Nanobody substitutions against Funneliformis 13758_t:CDS:1

The target is 13758_t:CDS:1 from Funneliformis, possibly a single domain of it: MLEVIEVTDVPPNTPDPKILDKWTQTDVKNHFRNQFVSKMRRYNITHYELESFLSQKLIGRDLLYVTFDVTYSFGMSYGSARRIFEEIERLKLR

The starting nanobody, numbered sequentially rather than by an antibody scheme: QVQLQESGGGLVQPGGSLRLSCAASGTLSDLLLLGWYRQAPGKERELVASIFRVGVPKYAESVEGRFTISRDNVKNTLYLQMNSLKPEDTAMYYCRDFRSDSWGQGTQVTVSS

Predicted complex (target, then binder):
């Protein structure tokens, strides 16, 4: 039986947390798409919802200011917005 | 590069109203988050209100219920409607684009009898 874990075989290619505000739009897209492979299938987040978030064309500096209400306004379910917002908050703590 | 120009400041009596405007120009793709800051003499600059492109606002506790931030994404203009003004609202008010960290020159608001 496969156990449910937070970490995948494929390490995230994540820049140093001290430079999150230098992440490009591509860095944001790659990070969140990678998280979907490892975690967000378990949380039942659809590809459509992920692409709605990524269509906002956020760079790393933008993530410093995004709140839950803003995330939810991007047109996804409450549960999906909460999971995406939690990942944004986790990035800020690194 | 984004250029910001504030207008609409002035002298007003306590309880009065003013409407500030901030016109944005230059390279304007993705004015995602805009905000108003203020700085009173001898104090640090503080965030008053901010608003995302999708229209979600945030307010400092000291102004919530009295001030309304809004934006016109066609004109690339940011607004601050200030009602029920108090002497403690006296400050230089600045517009900021958070993504580019660009600031305007400021507009003075003075509330006194």
């Amino acid at each position: 039986m496969l156990e449910v874990i937070e970490v995948t075989d494929v390490p995230p290619n994540t820049p140093d947390p001290k430079i999150l505000d230098k992440w490009t739009q591509t860095d944001v897209k790659n990070h969140f798409r990678n998280q979907f492979v490892s975690k967000m299938r378990r949380y039942n987040i659809t590809h459509y919802e992920l692409e709605s978030f990524l269509s906002q064309k956020l760079i790393g500096r933008d993530l410093l200011y995004v709140t839950f209400d803003v995330t939810y306004s991007f047109g996804m379910s409450y549960g999906s917005a909460r999971r995406i917002f939690e990942e944004i908050e986790r990035l800020k703590l690194r | 590069q984004v250029q910001l120009q504030e207008s609409g400041g002035g002298l007003v009596q306590p309880g009065g109203s003013l409407r500030l405007s901030c016109a944005a120009s230059g390279t304007l793709s993705d004015l995602l988050l805009l905000g108003w800051y203020r700085q009173a003499p001898g104090k640090e600059r503080e965030l008053v209100a901010s608003i995302f492109r999708v229209g979600v606002p945030k307010y400092a506790e000291s102004v919530e219920g009295r001030f309304t931030i809004s934006r016109d994404n066609v004109k690339n203009t940011l607004y601050l409607q200030m009602n029920s003004l108090k002497p403690e609202d006296t400050a230089m008010y600045y517009c900021r684009d958070f993504r580019s960290d660009s600031w305007g020159q400021g507009t003075q608001v003075t509330v006194s009898s």

Every structure and outcome here is computed, with no binding measurements behind it.

The first mutant is R96E, in CDR3, where the binder's Arg96 sits near the similarly charged target Arg61. What R96E does to predicted binding is weaken it greatly. No reliable bound arrangement emerges, so the contacts cannot explain why an apparently sensible charge reversal fails. The starting design remains the incumbent.

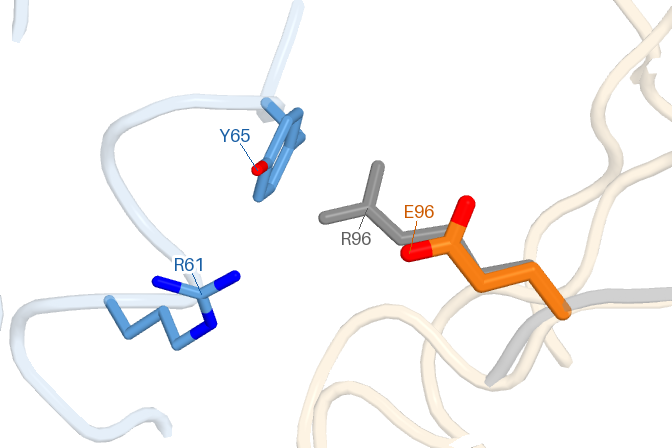
R96E overlaid on the earlier design's pose, with the old side chain gray, the new one orange, and target Arg61 and Tyr65 blue. The close-ups each come from a single predicted structure, whose polar contacts are dashed; the text counts only contacts that most of the models share.

L32F changes a CDR1 leucine that rests against target Leu58 and Asp62. With L32F installed, the nanobody is predicted to be a far superior binder. Phe32 keeps both contacts and also reaches target Val66 and Phe74, so the larger ring probably fills a mostly hydrophobic patch that leucine only partly covers. This mutant becomes the incumbent.

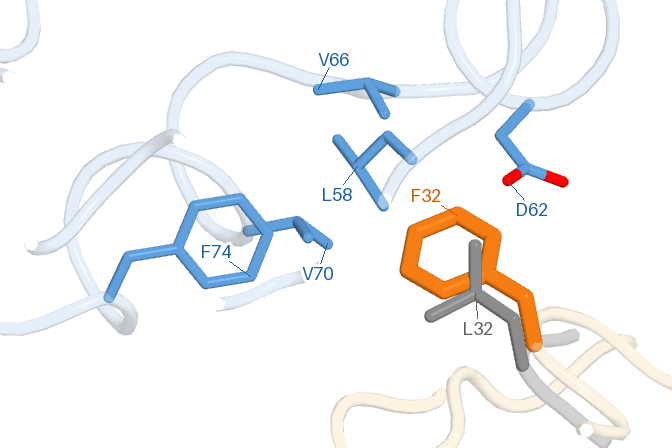
L32F with target Leu58, Asp62, Val66, Val70 and Phe74.

F52Y adds a hydroxyl to a CDR2 ring lying against target Tyr65, Val66 and Val70. For this mutant, computed affinity rises relative to the incumbent. Tyr52 gives up Val66 but hydrogen bonds to the backbone of target Tyr65, while binder Lys58 gains a hydrogen bond to target Thr67 and a salt bridge with target Asp69. These polar links plausibly account for the gain, and F52Y is carried forward.

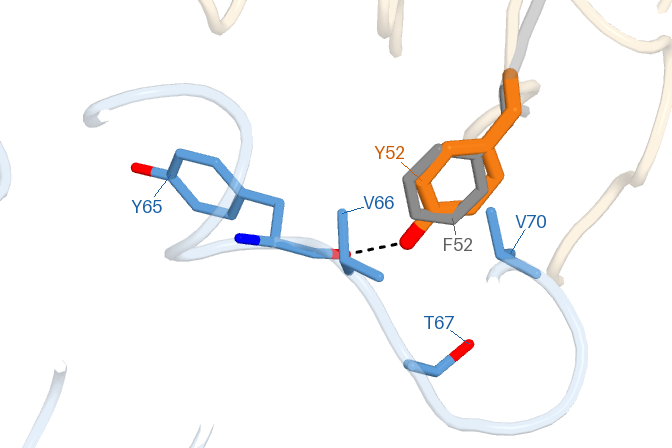
F52Y with target Tyr65, Val66, Thr67 and Val70.

R99D reverses a charge in CDR3. Arg99 hydrogen bonds to the backbone of target Lys57, touches target Ile59, pairs with target Asp62, and uses its own backbone to bond to target Arg61. The R99D mutant is predicted to lose much of its affinity. It cannot be placed on the target with confidence, probably because aspartate lacks arginine's reach and would repel Asp62. Arg99 stays.

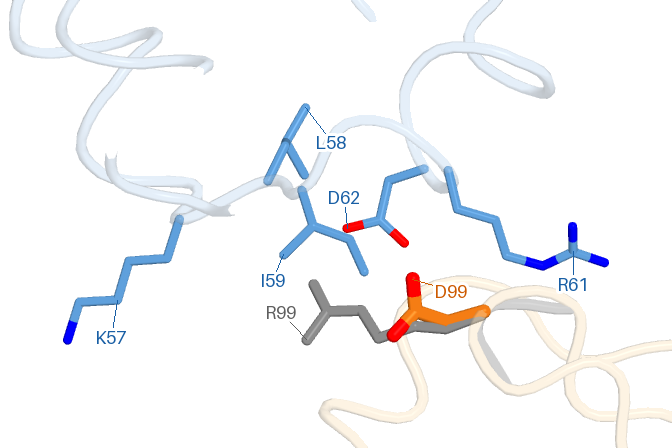
R99D overlaid on the earlier pose, with target Lys57, Ile59, Arg61 and Asp62.

D101G removes a CDR3 side chain that leans on target Arg61 and forms a salt bridge with it. With D101G in place, the binder roughly matches the incumbent in predicted affinity. Gly101 only grazes Arg61, which suggests that the salt bridge contributes little overall. The substitution is not kept.

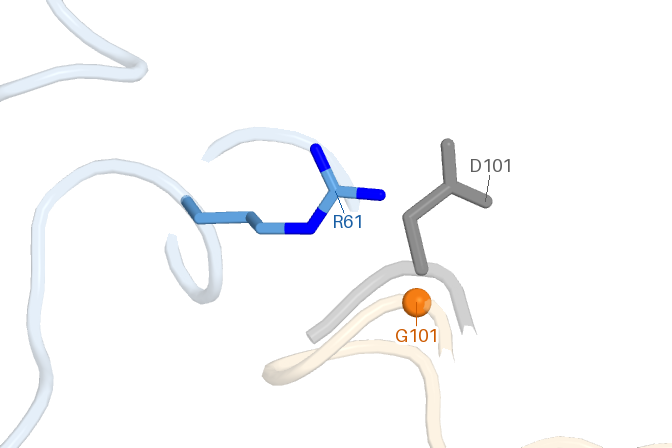
D101G beside target Arg61.

L33T alters the CDR1 leucine that contacts target Tyr65. If I had to sum up the prediction for L33T, it'd be much worse. The mutant has no dependable docked structure. A shorter, more polar threonine likely cannot supply the nonpolar surface that leucine offers the ring, and Leu33 is retained.

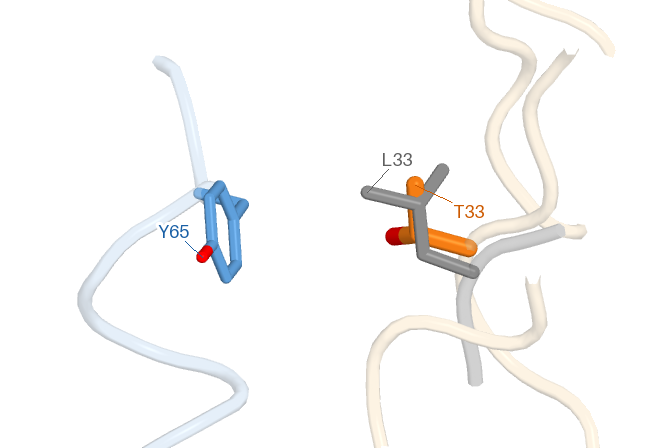
L33T beside target Tyr65.

F32L restores the original CDR1 residue, replacing the ring that touches target Leu58, Asp62, Val66 and Phe74. What F32L does to modelled binding is weaken it sharply. Leu32 reaches only Leu58 and Asp62. Binder Tyr52 picks up target Val66, and binder Lys58 loses its bond to target Thr67. The ring's extra coverage appears to matter with Tyr52 present too, so Phe32 stays.

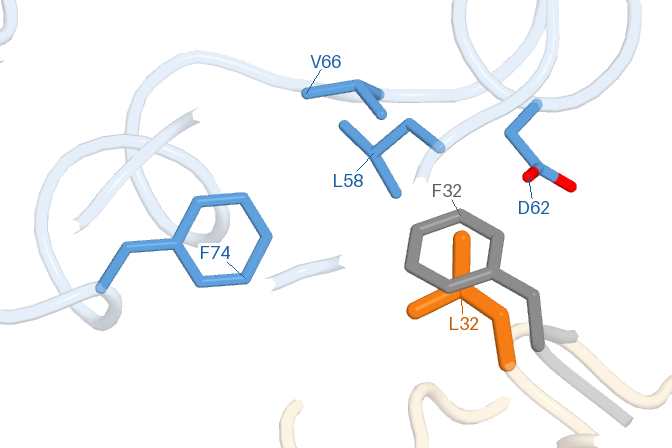
F32L with target Leu58, Asp62, Val66 and Phe74.

V56L lengthens a CDR2 side chain that sits against target Val70. With V56L installed, the nanobody is expected to be a roughly equivalent binder. Leu56 still contacts just Val70, so the added carbon seems to find nothing new to cover. The incumbent is unchanged.

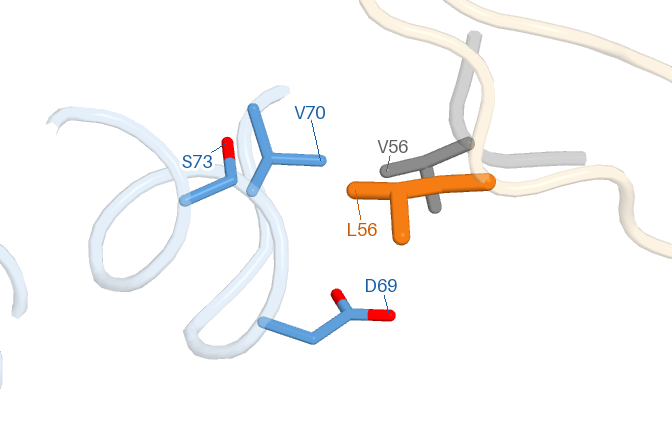
V56L with target Asp69, Val70 and Ser73.

F32Y puts a hydroxyl on the CDR1 ring nestled among target Leu58, Asp62, Val66 and Phe74. For this mutant, predicted affinity falls far below the incumbent's. No trustworthy complex is obtained. My inference is that the hydroxyl either crowds the patch or is buried without a hydrogen-bonding partner. The substitution is dropped.

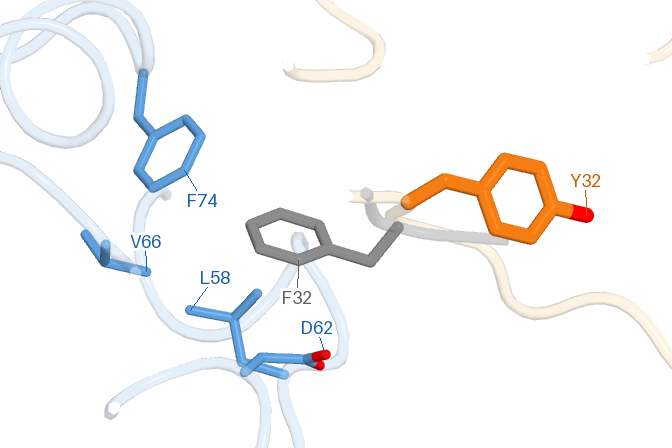
F32Y with target Leu58, Asp62, Val66 and Phe74.

F98P replaces a CDR3 phenylalanine that lies against target Tyr65 and bonds through its backbone to target Arg61. The F98P mutant loses affinity in the prediction. Pro98 keeps both interactions, and binder Arg96 is no longer close to target Arg61, so the contacts do not explain the loss. Proline's smaller surface or constrained backbone may be responsible. Phe98 stays.

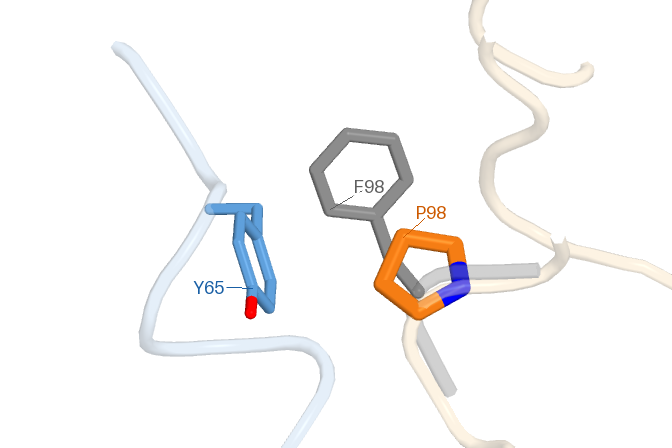
F98P beside target Tyr65.

F98W enlarges that same residue, whose partners are target Tyr65 and Arg61. With F98W in place, the binder is computed to perform about as well as the incumbent. Trp98 makes the same contacts, suggesting that phenylalanine already supplies enough aromatic surface. It is not carried forward.

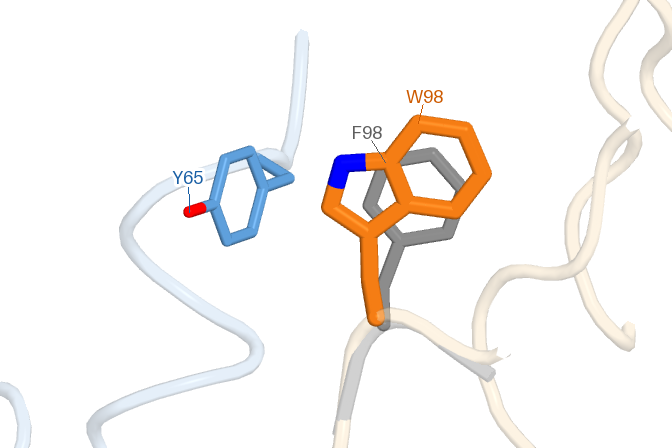
F98W beside target Tyr65.

V56I adds a carbon to the CDR2 valine touching target Val70. If I had to sum up the prediction for V56I in a word, it'd be better. Ile56 contacts target Asp69 as well as Val70, although binder Lys58 loses its hydrogen bond to target Thr67. Since the equally sized leucine brings no gain, shape is the likely reason: isoleucine extends further while keeping valine's branch near the backbone. This is the new incumbent.

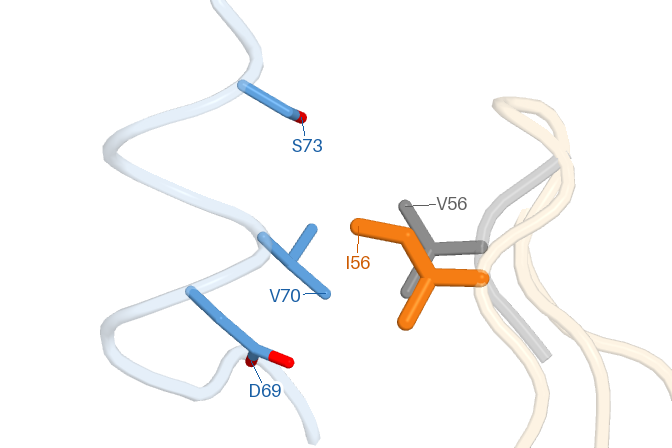
V56I with target Asp69, Val70 and Ser73.

F32Y now appears alongside Ile56, with binder Phe32 still contacting target Leu58, Asp62, Val66 and Phe74. What it does to predicted binding is weaken it severely. Tyr32 retains Leu58 and Asp62 but loses Val66 and Phe74, consistent with the hydrophobic end of the patch disfavoring a hydroxyl. Phe32 is kept.

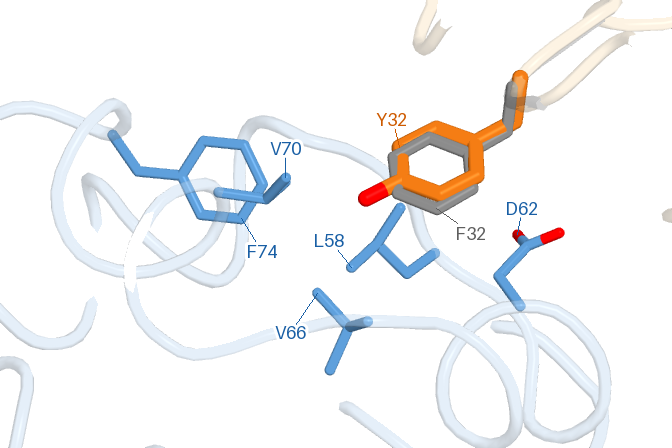
F32Y with target Leu58, Asp62, Val66, Val70 and Phe74.

Y52R replaces the CDR2 tyrosine that touches target Tyr65 and Val70 and bonds to the Tyr65 backbone. With Y52R installed, the nanobody is predicted to be a far inferior binder. Its placement on the target is uncertain. A flexible, charged chain is probably a poor substitute for a ring on this nonpolar surface, and Tyr52 stays.

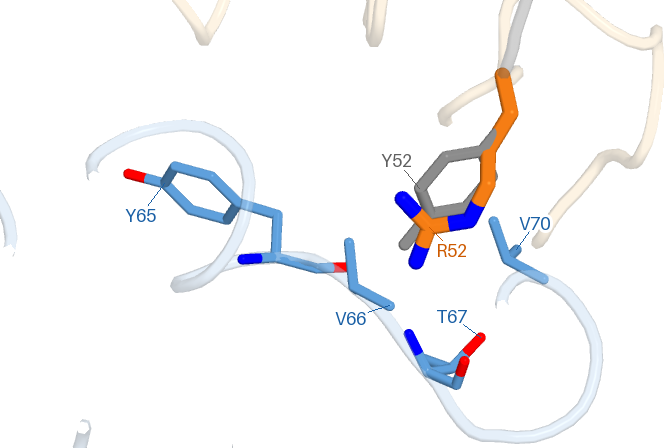
Y52R overlaid on the earlier pose, with target Tyr65, Val66, Thr67 and Val70.

I56H puts an imidazole where the CDR2 isoleucine meets target Asp69 and Val70. For this mutant, modelled affinity falls steeply relative to the incumbent. His56 keeps Val70 but trades Asp69 for target Ser73. The flat, polar ring presumably suits this spot less well than the aliphatic side chains do. Ile56 remains.

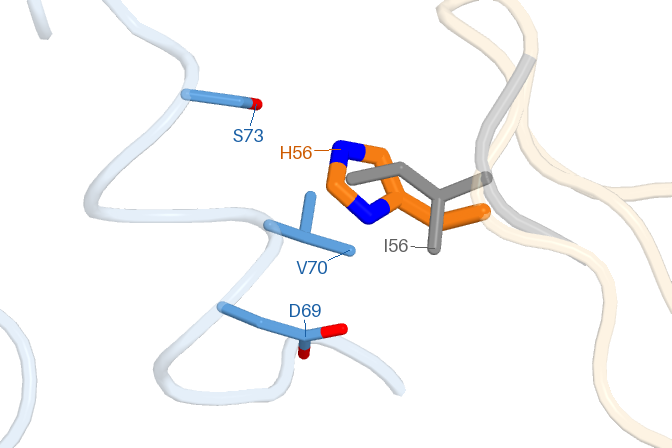
I56H with target Asp69, Val70 and Ser73.

K58Y changes the binder's CDR2 lysine, which forms a salt bridge with target Asp69. The K58Y mutant is expected to lose affinity. Tyr58 makes no consistent contact with the target, so the likely cost is a charge pair removed with nothing to replace it. Lys58 is retained.

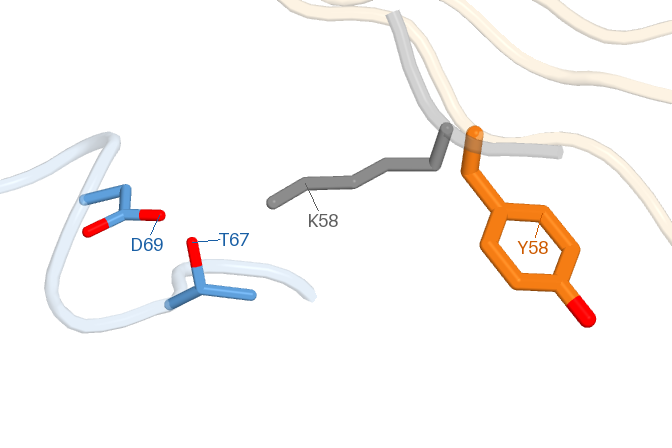
K58Y with target Thr67 and Asp69.

R99N puts a neutral amide in place of the CDR3 arginine that engages target Lys57, Ile59, Arg61 and Asp62. With R99N in place, the binder is predicted to underperform the incumbent by a wide margin. No convincing binding mode is found. Since asparagine fails as aspartate does, losing arginine's length and positive charge seems sufficient even without repulsion. Arg99 stays.

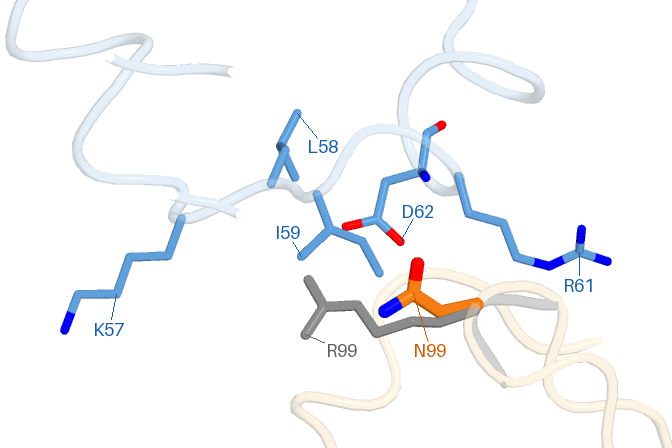
R99N overlaid on the earlier pose, with target Lys57, Ile59, Arg61 and Asp62.

F32Q swaps in glutamine for the CDR1 ring that spans target Leu58, Asp62, Val66 and Phe74. If I had to sum up its computed effect, it'd be far worse. Gln32 keeps Leu58 and Asp62 and hydrogen bonds to the backbone of target Gln56, while binder Arg53 loses its own bond to that backbone. The missing Val66 and Phe74 contacts are again the probable cause, and the incumbent stands.

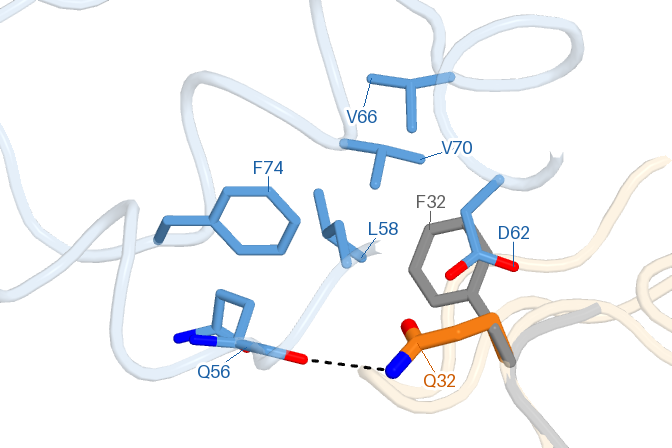
F32Q with target Gln56, Leu58, Asp62, Val66 and Phe74.

The best design overall is L32F+F52Y+V56I, which has a confidently modelled interface and is predicted to bind far better than the start: QVQLQESGGGLVQPGGSLRLSCAASGTLSDLFLLGWYRQAPGKERELVASIYRVGIPKYAESVEGRFTISRDNVKNTLYLQMNSLKPEDTAMYYCRDFRSDSWGQGTQVTVSS

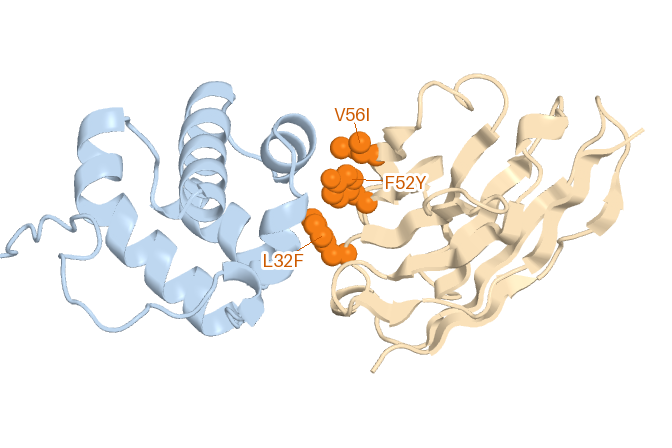
The whole final complex, with the target pale blue, the binder pale orange, and the L32F+F52Y+V56I side chains as orange spheres.

Against this target, the predictions favor well-fitted nonpolar side chains supported by a few polar links. In CDR1, binder position 32 wants phenylalanine, which reaches target Val66 and Phe74, and leucine, tyrosine and glutamine all fare far worse. Target Tyr65 is best served by leucine at binder position 33, an aromatic ring at 98, and tyrosine at 52. An added hydroxyl is thus favored at 52, where it finds a backbone partner, and disfavored at 32. Position 56 prefers isoleucine against target Asp69 and Val70.

Among the binder's charges, the predictions favor keeping Arg99 opposite target Asp62 and Lys58 opposite target Asp69, whereas Asp101 appears dispensable. They argue against shortening Arg99 to aspartate or asparagine, and against threonine at 33, arginine at 52, histidine at 56, tyrosine at 58 and proline at 98. They also favor Arg96 over glutamate, however tempting the nearby target Arg61 makes that reversal look.